Researcher: The target is an N-acetyltransferase domain-containing protein: MSTLVEDNPAKHRFEILIDDALAGFTAYLARGEVLVFTHTEVDRSFQGKGVGSALMRETLDQIRARGTKVVPQCPFMAAFIDKHPEYADLVADLP

The starting antibody Fv is: VH: EVQLVQSGAEVKKPGSSVKVSCKASGGTFSNFAISWVRQAPGQGLEWMGVISLYFDMINYAQKFQGRVTITADESTSTAYMELSSLRSEDTAVYYCARALYLYGAFDSWGQGTLVTVSS VL: NFMLTQPHSVSESPGKTVTISCTRSSGKILYSIVQWYQQRPGSAPTTVIYEDDKRPSGVPDRFSGSIDSSSNSASLTISGLKTEDEADYYCQSLDWSVLEYVFGGGTKLTVL

In silico complex, binder last:
Amino acid sequence: MSTLVEDNPAKHRFEILIDDALAGFTAYLARGEVLVFTHTEVDRSFQGKGVGSALMRETLDQIRARGTKVVPQCPFMAAFIDKHPEYADLVADLP
Amino acid sequence: EVQLVQSGAEVKKPGSSVKVSCKASGGTFSNFAISWVRQAPGQGLEWMGVISLYFDMINYAQKFQGRVTITADESTSTAYMELSSLRSEDTAVYYCARALYLYGAFDSWGQGTLVTVSS
Amino acid sequence: NFMLTQPHSVSESPGKTVTISCTRSSGKILYSIVQWYQQRPGSAPTTVIYEDDKRPSGVPDRFSGSIDSSSNSASLTISGLKTEDEADYYCQSLDWSVLEYVFGGGTKLTVL
């Protein structure tokens, strides 16, 4: 089983692929120096398998590597960051 | 096409409660995020809270915390909003609305339910 | 914790262009997402703009939305104004710190 998380700028979303099938995504809008994340979907056949958490972790890790920030309007991302405070520094408008 | 049909107008006394229903048709109800928005006569729109069936979560506007209860019944594709301890300033049209995605724009609105609170 | 401020009313003649402003009181509107709703008298609201500048299916292209980060405001622009455009218009954003929808106070558009 192969897992890949990658940015799709044409569709404005990070995608998680499992065995080359789209299993979920987290959508964003680019706003100056930040990405505003709007919503996250995980395909029903992949729910309950940690796919959503893997998507969040890999997305935030890639964002850190770029040196950009997020606005987590997406409730799933906001909750993930609450539970994983090591990503709190990525939220825009922090001191 | 999602359609939302609400229960009829109500006249209530101060101190009582009201429960408004919102029956959905079209789409997959278990994926819906249903919000309640009210509008007092001659006033603007005021968000009250949301239930997301997909995320299994409920969130209330701070102003209504403790007085509002939002529920849903998947077997009847119906969402409900109950507002307790009614006052005259709760007189308003109450709308249910479905978001395109949780906390997104509302793409379907019910017809509204007038709740009048008078002595 | 912010407010969205709209003018109370605007008016313009048929065929002309009107712009309705929506100013965010604190925090950067650039990091927000702004929706616009139309509410005709006696009717439920409908969405005319979502995600700053996108139109739902069925909304004519004479409706447009924009963001101006220098004035910290969003705008709804209606060109080729028609009498059926007479309505109340509300901007809306999310206060993501508390996950609450925030509406502007609304603007009554009169088409003379």

How does it sit?

Modeller: Every structure and binding change here is a computational prediction, not an observation. Binder residues carry H: or L: for the heavy or light chain, target residues have no prefix, and numbering is sequential along each chain.

The heavy chain meets T38, H39, P75 and F76, with H:Y54 hydrogen-bonding to Q47 and the V42 backbone. The light chain covers strand residues L29, V34, V36, V71 and P72, reaches loop residues Q73 and V91, and forms a salt bridge from L:D52 to R31.

Researcher: What does H:Y101S+L:W96S do in the first round?

Modeller: It is predicted to impair binding severely. In CDR-H3, H:Y101 lies against T38 and H39, while L:W96 in CDR-L3 covers V71, P72, Q73 and V91. The serine variant cannot be placed reliably, and this round cannot separate the cost of losing either aromatic.

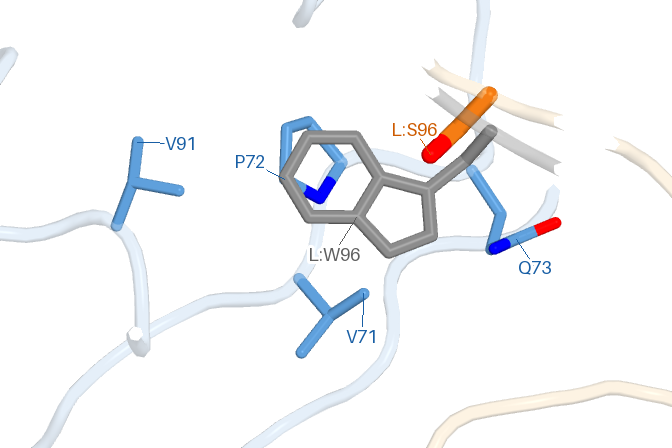
L:W96S beside V71, P72, Q73 and V91, with the old side chain gray, the new one orange and target residues blue. These views use one predicted model apiece and draw its polar contacts as dashes; the text goes by what most predictions agree on, which may be fewer bonds.

Researcher: And H:Y101K?

Modeller: Predicted affinity is far lower. No dependable structure emerges, but a flexible, charged lysine is presumably a poor substitute for the ring against T38 and H39.

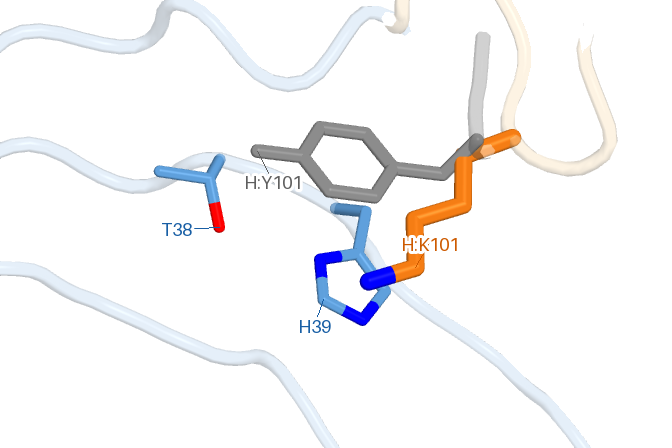
H:Y101K with T38 and H39.

Researcher: What about H:Y103D, in the same loop?

Modeller: It ranks far worse. The tyrosine rests on P75 in a target helix. Aspartate's placement is uncertain, though a short, charged group seems ill suited to proline's nonpolar ring.

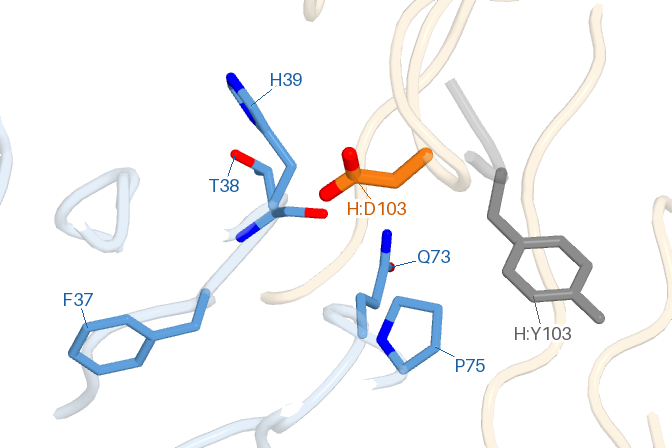
H:Y103D laid onto the earlier design's pose, near T38, H39, Q73 and P75.

Researcher: How does H:Y101S fare alone?

Modeller: Predicted binding is greatly reduced, even with L:W96 intact. The pose is uncertain, but serine probably cannot cover T38 and H39 as tyrosine does.

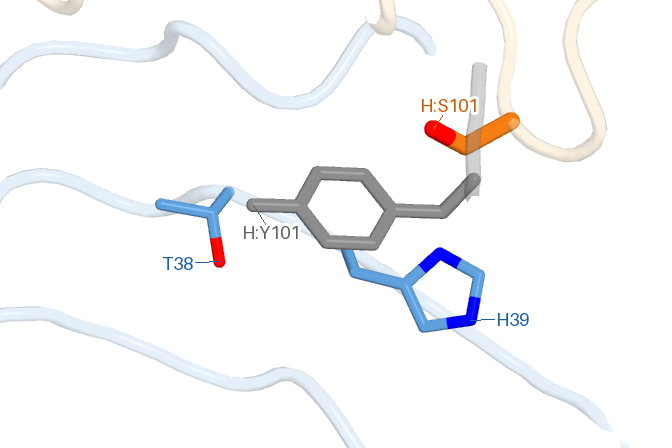
H:Y101S with T38 and H39.

Researcher: And L:Y31T, in CDR-L1?

Modeller: It ranks far worse, so the start remains the template, the design each change is made on. Threonine may be too short to replace the tyrosine against V34, though there is no reliable structure to confirm that.

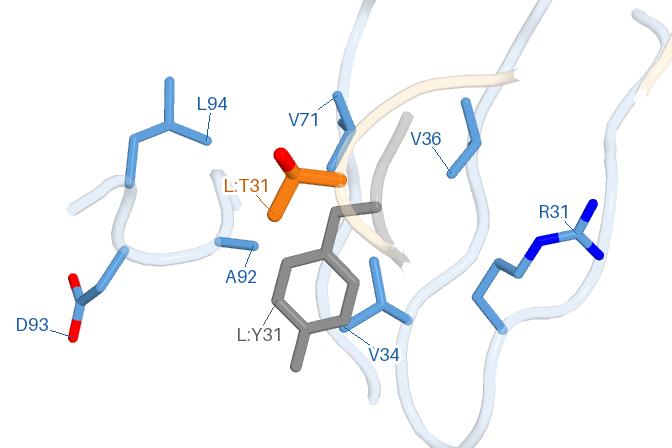
L:Y31T near R31, V34, V71 and A92.

Researcher: What does L:L99Y do in CDR-L3?

Modeller: It is predicted to improve binding greatly, and this variant becomes the template. Leucine only grazes Q73, whereas tyrosine settles against Q73 and P75 and hydrogen-bonds to the P72 backbone. The larger side chain apparently fills underused space.

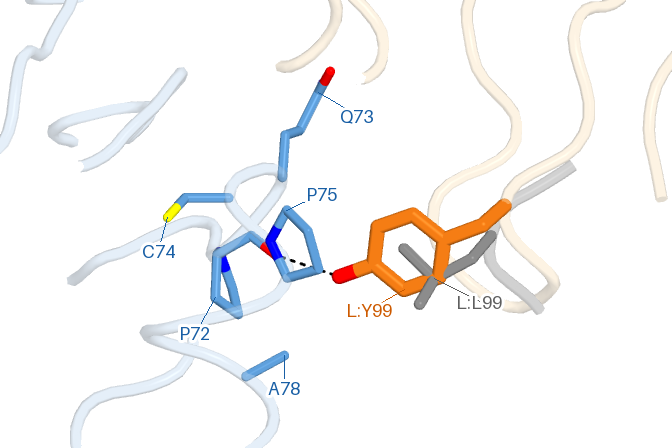
L:L99Y among P72, Q73, C74, P75 and A78.

Researcher: On that template, what about H:Y103N?

Modeller: Predicted affinity is much lower. Asparagine trades the P75 contact for a hydrogen bond to Q73, which also bonds to the L:Y31 backbone. Meanwhile H:Y54 loses its bond to Q47, L:I33 leaves V36 and L:L94 leaves Q73. The new polar contacts seem unable to repay those losses.

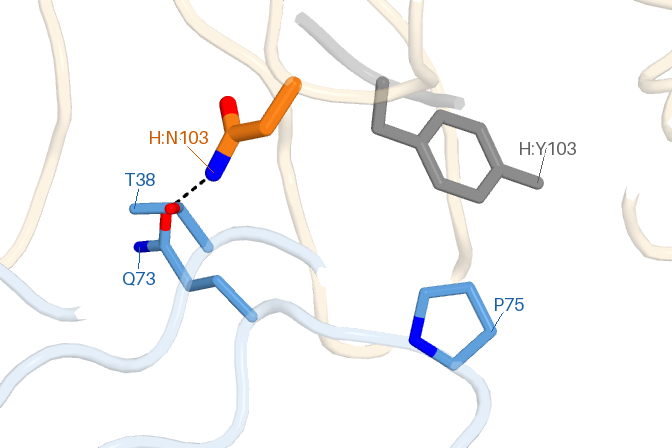
H:Y103N with T38, Q73 and P75.

Researcher: And H:Y103L?

Modeller: It ranks worse. Leucine keeps the P75 contact, while Q73 gains L:I33 and loses L:Y99. Nonpolar contact alone apparently does not reproduce tyrosine's fit.

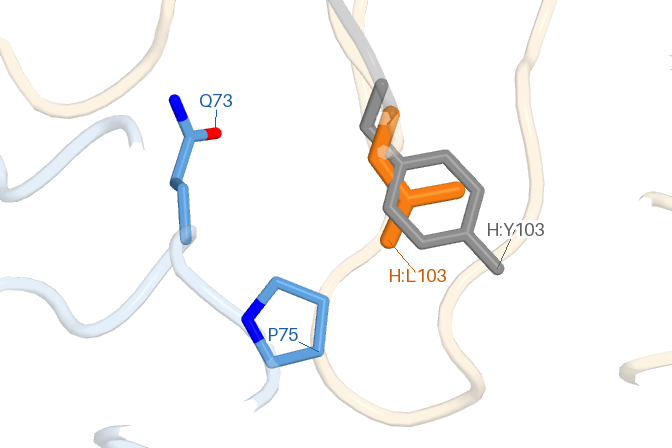
H:Y103L beside Q73 and P75.

Researcher: What happens with H:Y101G?

Modeller: Predicted binding is sharply reduced. The complex cannot be modelled confidently, but glycine offers T38 and H39 no side chain and may loosen the loop.

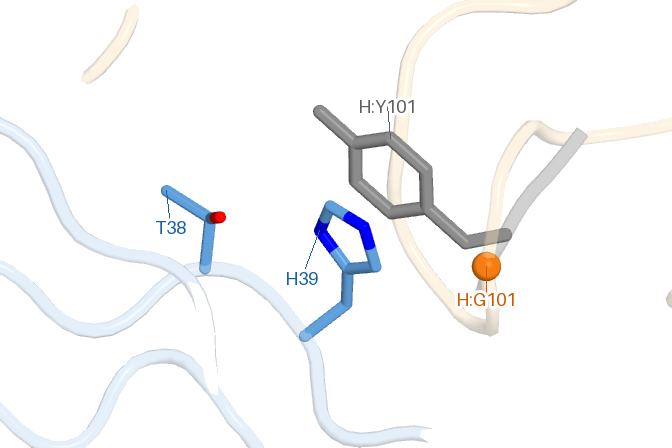
H:Y101G with T38 and H39.

Researcher: How about L:W96Y?

Modeller: Predicted binding is essentially unchanged, and the template keeps tryptophan. Here tryptophan touches V71, P72, Q73 and the target's L94. Tyrosine retains only V71, while L:I33 picks up Q73. A smaller aromatic seems adequate, although the contacts do not fully explain why.

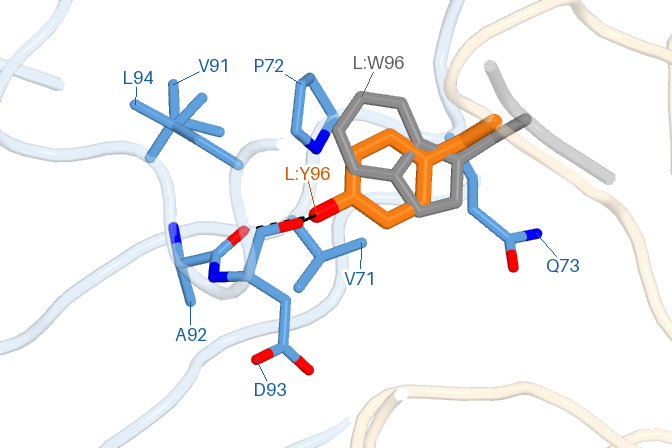
L:W96Y near V71, P72, Q73 and L94 of the target.

Researcher: What does H:Y101S do with L:Y99 present?

Modeller: It still ranks far worse. Serine reaches H39 but not T38, suggesting that the ring matters because it spans both.

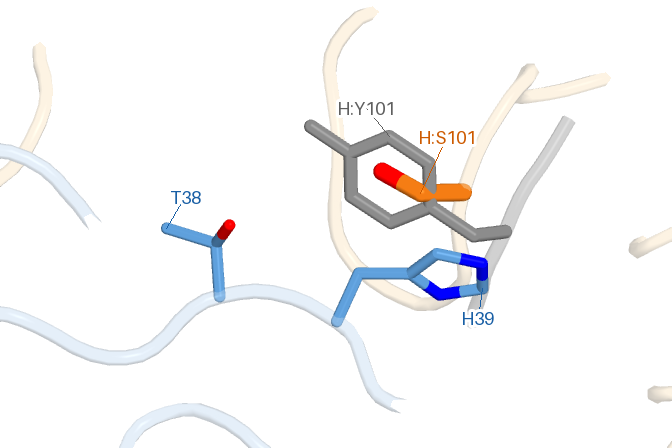
H:Y101S beside T38 and H39.

Researcher: And H:L102P+L:S97T, in the CDR3 loops?

Modeller: Predicted affinity is higher, and both changes enter the template. Proline gives up leucine's contact with P75, and neither new residue touches the target steadily, nor does the old serine. Elsewhere, L:Y31 gains A92 and L:E51 gains a backbone hydrogen bond with R31. The loops may settle differently, but neither change can be credited alone.

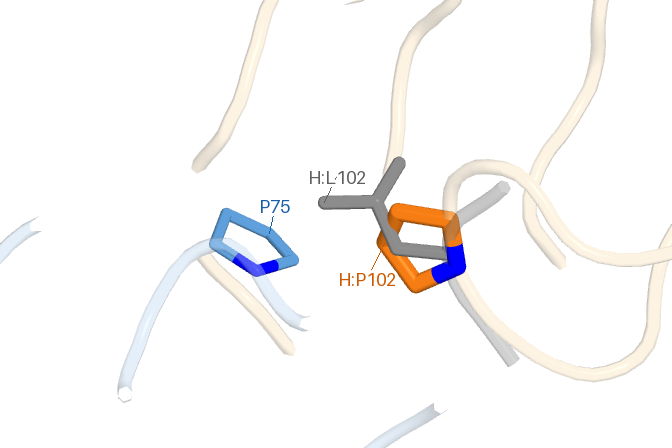
H:L102P near P75.

Researcher: What about H:Y103F+L:D52Q?

Modeller: The pair is predicted to impair binding strongly. Phenylalanine stays on P75 but lacks the hydroxyl. In CDR-L2, neutral glutamine still touches R31 but forfeits the salt bridge. Losing that charge pair is a plausible cause, though this round does not isolate it.

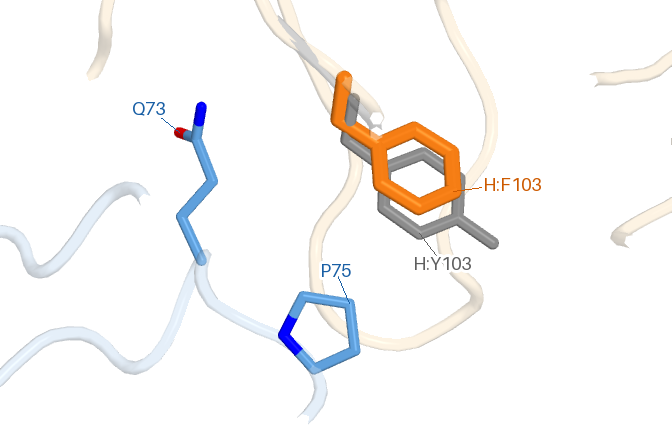
H:Y103F with Q73 and P75.

Researcher: How does L:Y31M fare?

Modeller: Predicted binding is reduced. Methionine keeps A92 but exchanges V34 for V71. As with threonine, the result suggests that this largely nonpolar patch prefers a broad ring.

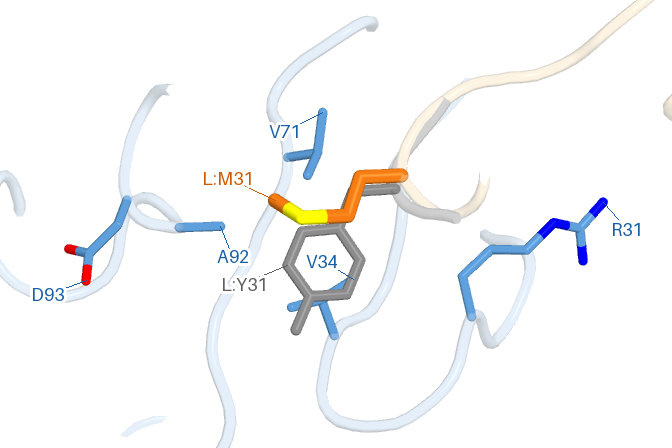
L:Y31M among V34, V71, A92 and D93.

Researcher: And L:Y99F?

Modeller: Predicted binding is improved, making this the template. The hydrogen bond to P72 goes, but phenylalanine keeps Q73 and P75 and adds C74 and A78, while L:Y31 gains V71. The advantage over leucine therefore probably comes from the ring, which may nestle against the helix better without a hydroxyl.

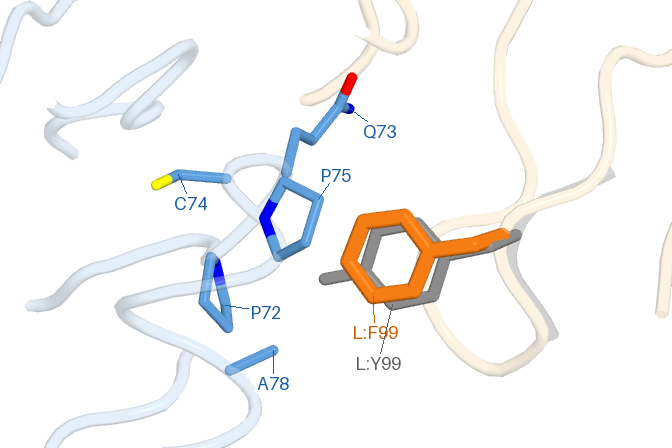
L:Y99F among P72, Q73, C74, P75 and A78.

Researcher: What does H:Y101S do on this template?

Modeller: It ranks worse and is not kept. Serine again holds H39 and loses T38. In CDR-H2, H:F55 gains H39, perhaps compensating in part, while H:Y54 loses contact with R44.

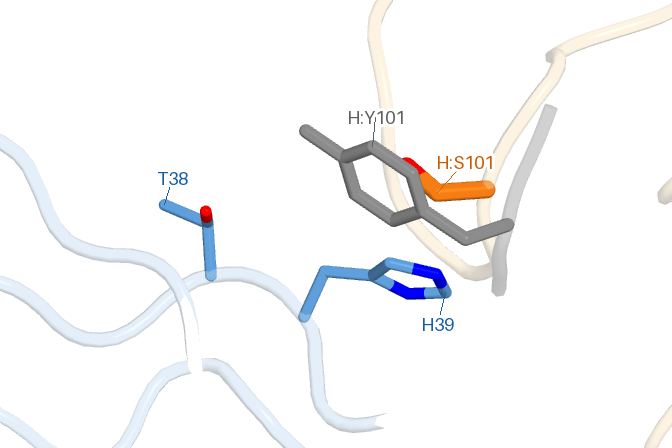
H:Y101S near T38 and H39.

Researcher: Which design is best overall?

Modeller: The one carrying H:L102P+L:S97T+L:L99F, which ranks far better than the start and has a confidently predicted interface: VH: EVQLVQSGAEVKKPGSSVKVSCKASGGTFSNFAISWVRQAPGQGLEWMGVISLYFDMINYAQKFQGRVTITADESTSTAYMELSSLRSEDTAVYYCARALYPYGAFDSWGQGTLVTVSS VL: NFMLTQPHSVSESPGKTVTISCTRSSGKILYSIVQWYQQRPGSAPTTVIYEDDKRPSGVPDRFSGSIDSSSNSASLTISGLKTEDEADYYCQSLDWTVFEYVFGGGTKLTVL

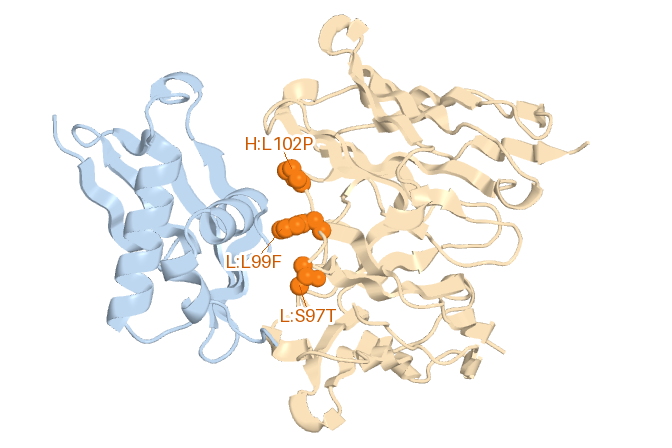
The whole final complex, with the target pale blue, the binder pale orange and side chains that differ from the start as orange spheres.

Researcher: So what does this target want from a binder?

Modeller: The predictions favor aromatic rings spread over its strands and the helix at P75. That means tyrosine at H:101 across T38 and H39, tyrosine at H:103 on P75, tyrosine at L:31 by V34 and A92, and phenylalanine at L:99 against Q73, C74, P75 and A78. At L:96, either tryptophan or tyrosine serves beside V71.

They also favor H:P102 together with L:T97, probably for indirect reasons. Keeping the acidic L:D52 opposite R31 looks prudent, although its own contribution is unresolved.

They disfavor small, charged or flexible replacements for the tyrosines at H:101, H:103 and L:31. An extra hydrogen bond is no guarantee of higher predicted affinity either: on this surface, a well-fitted ring appears to count for more.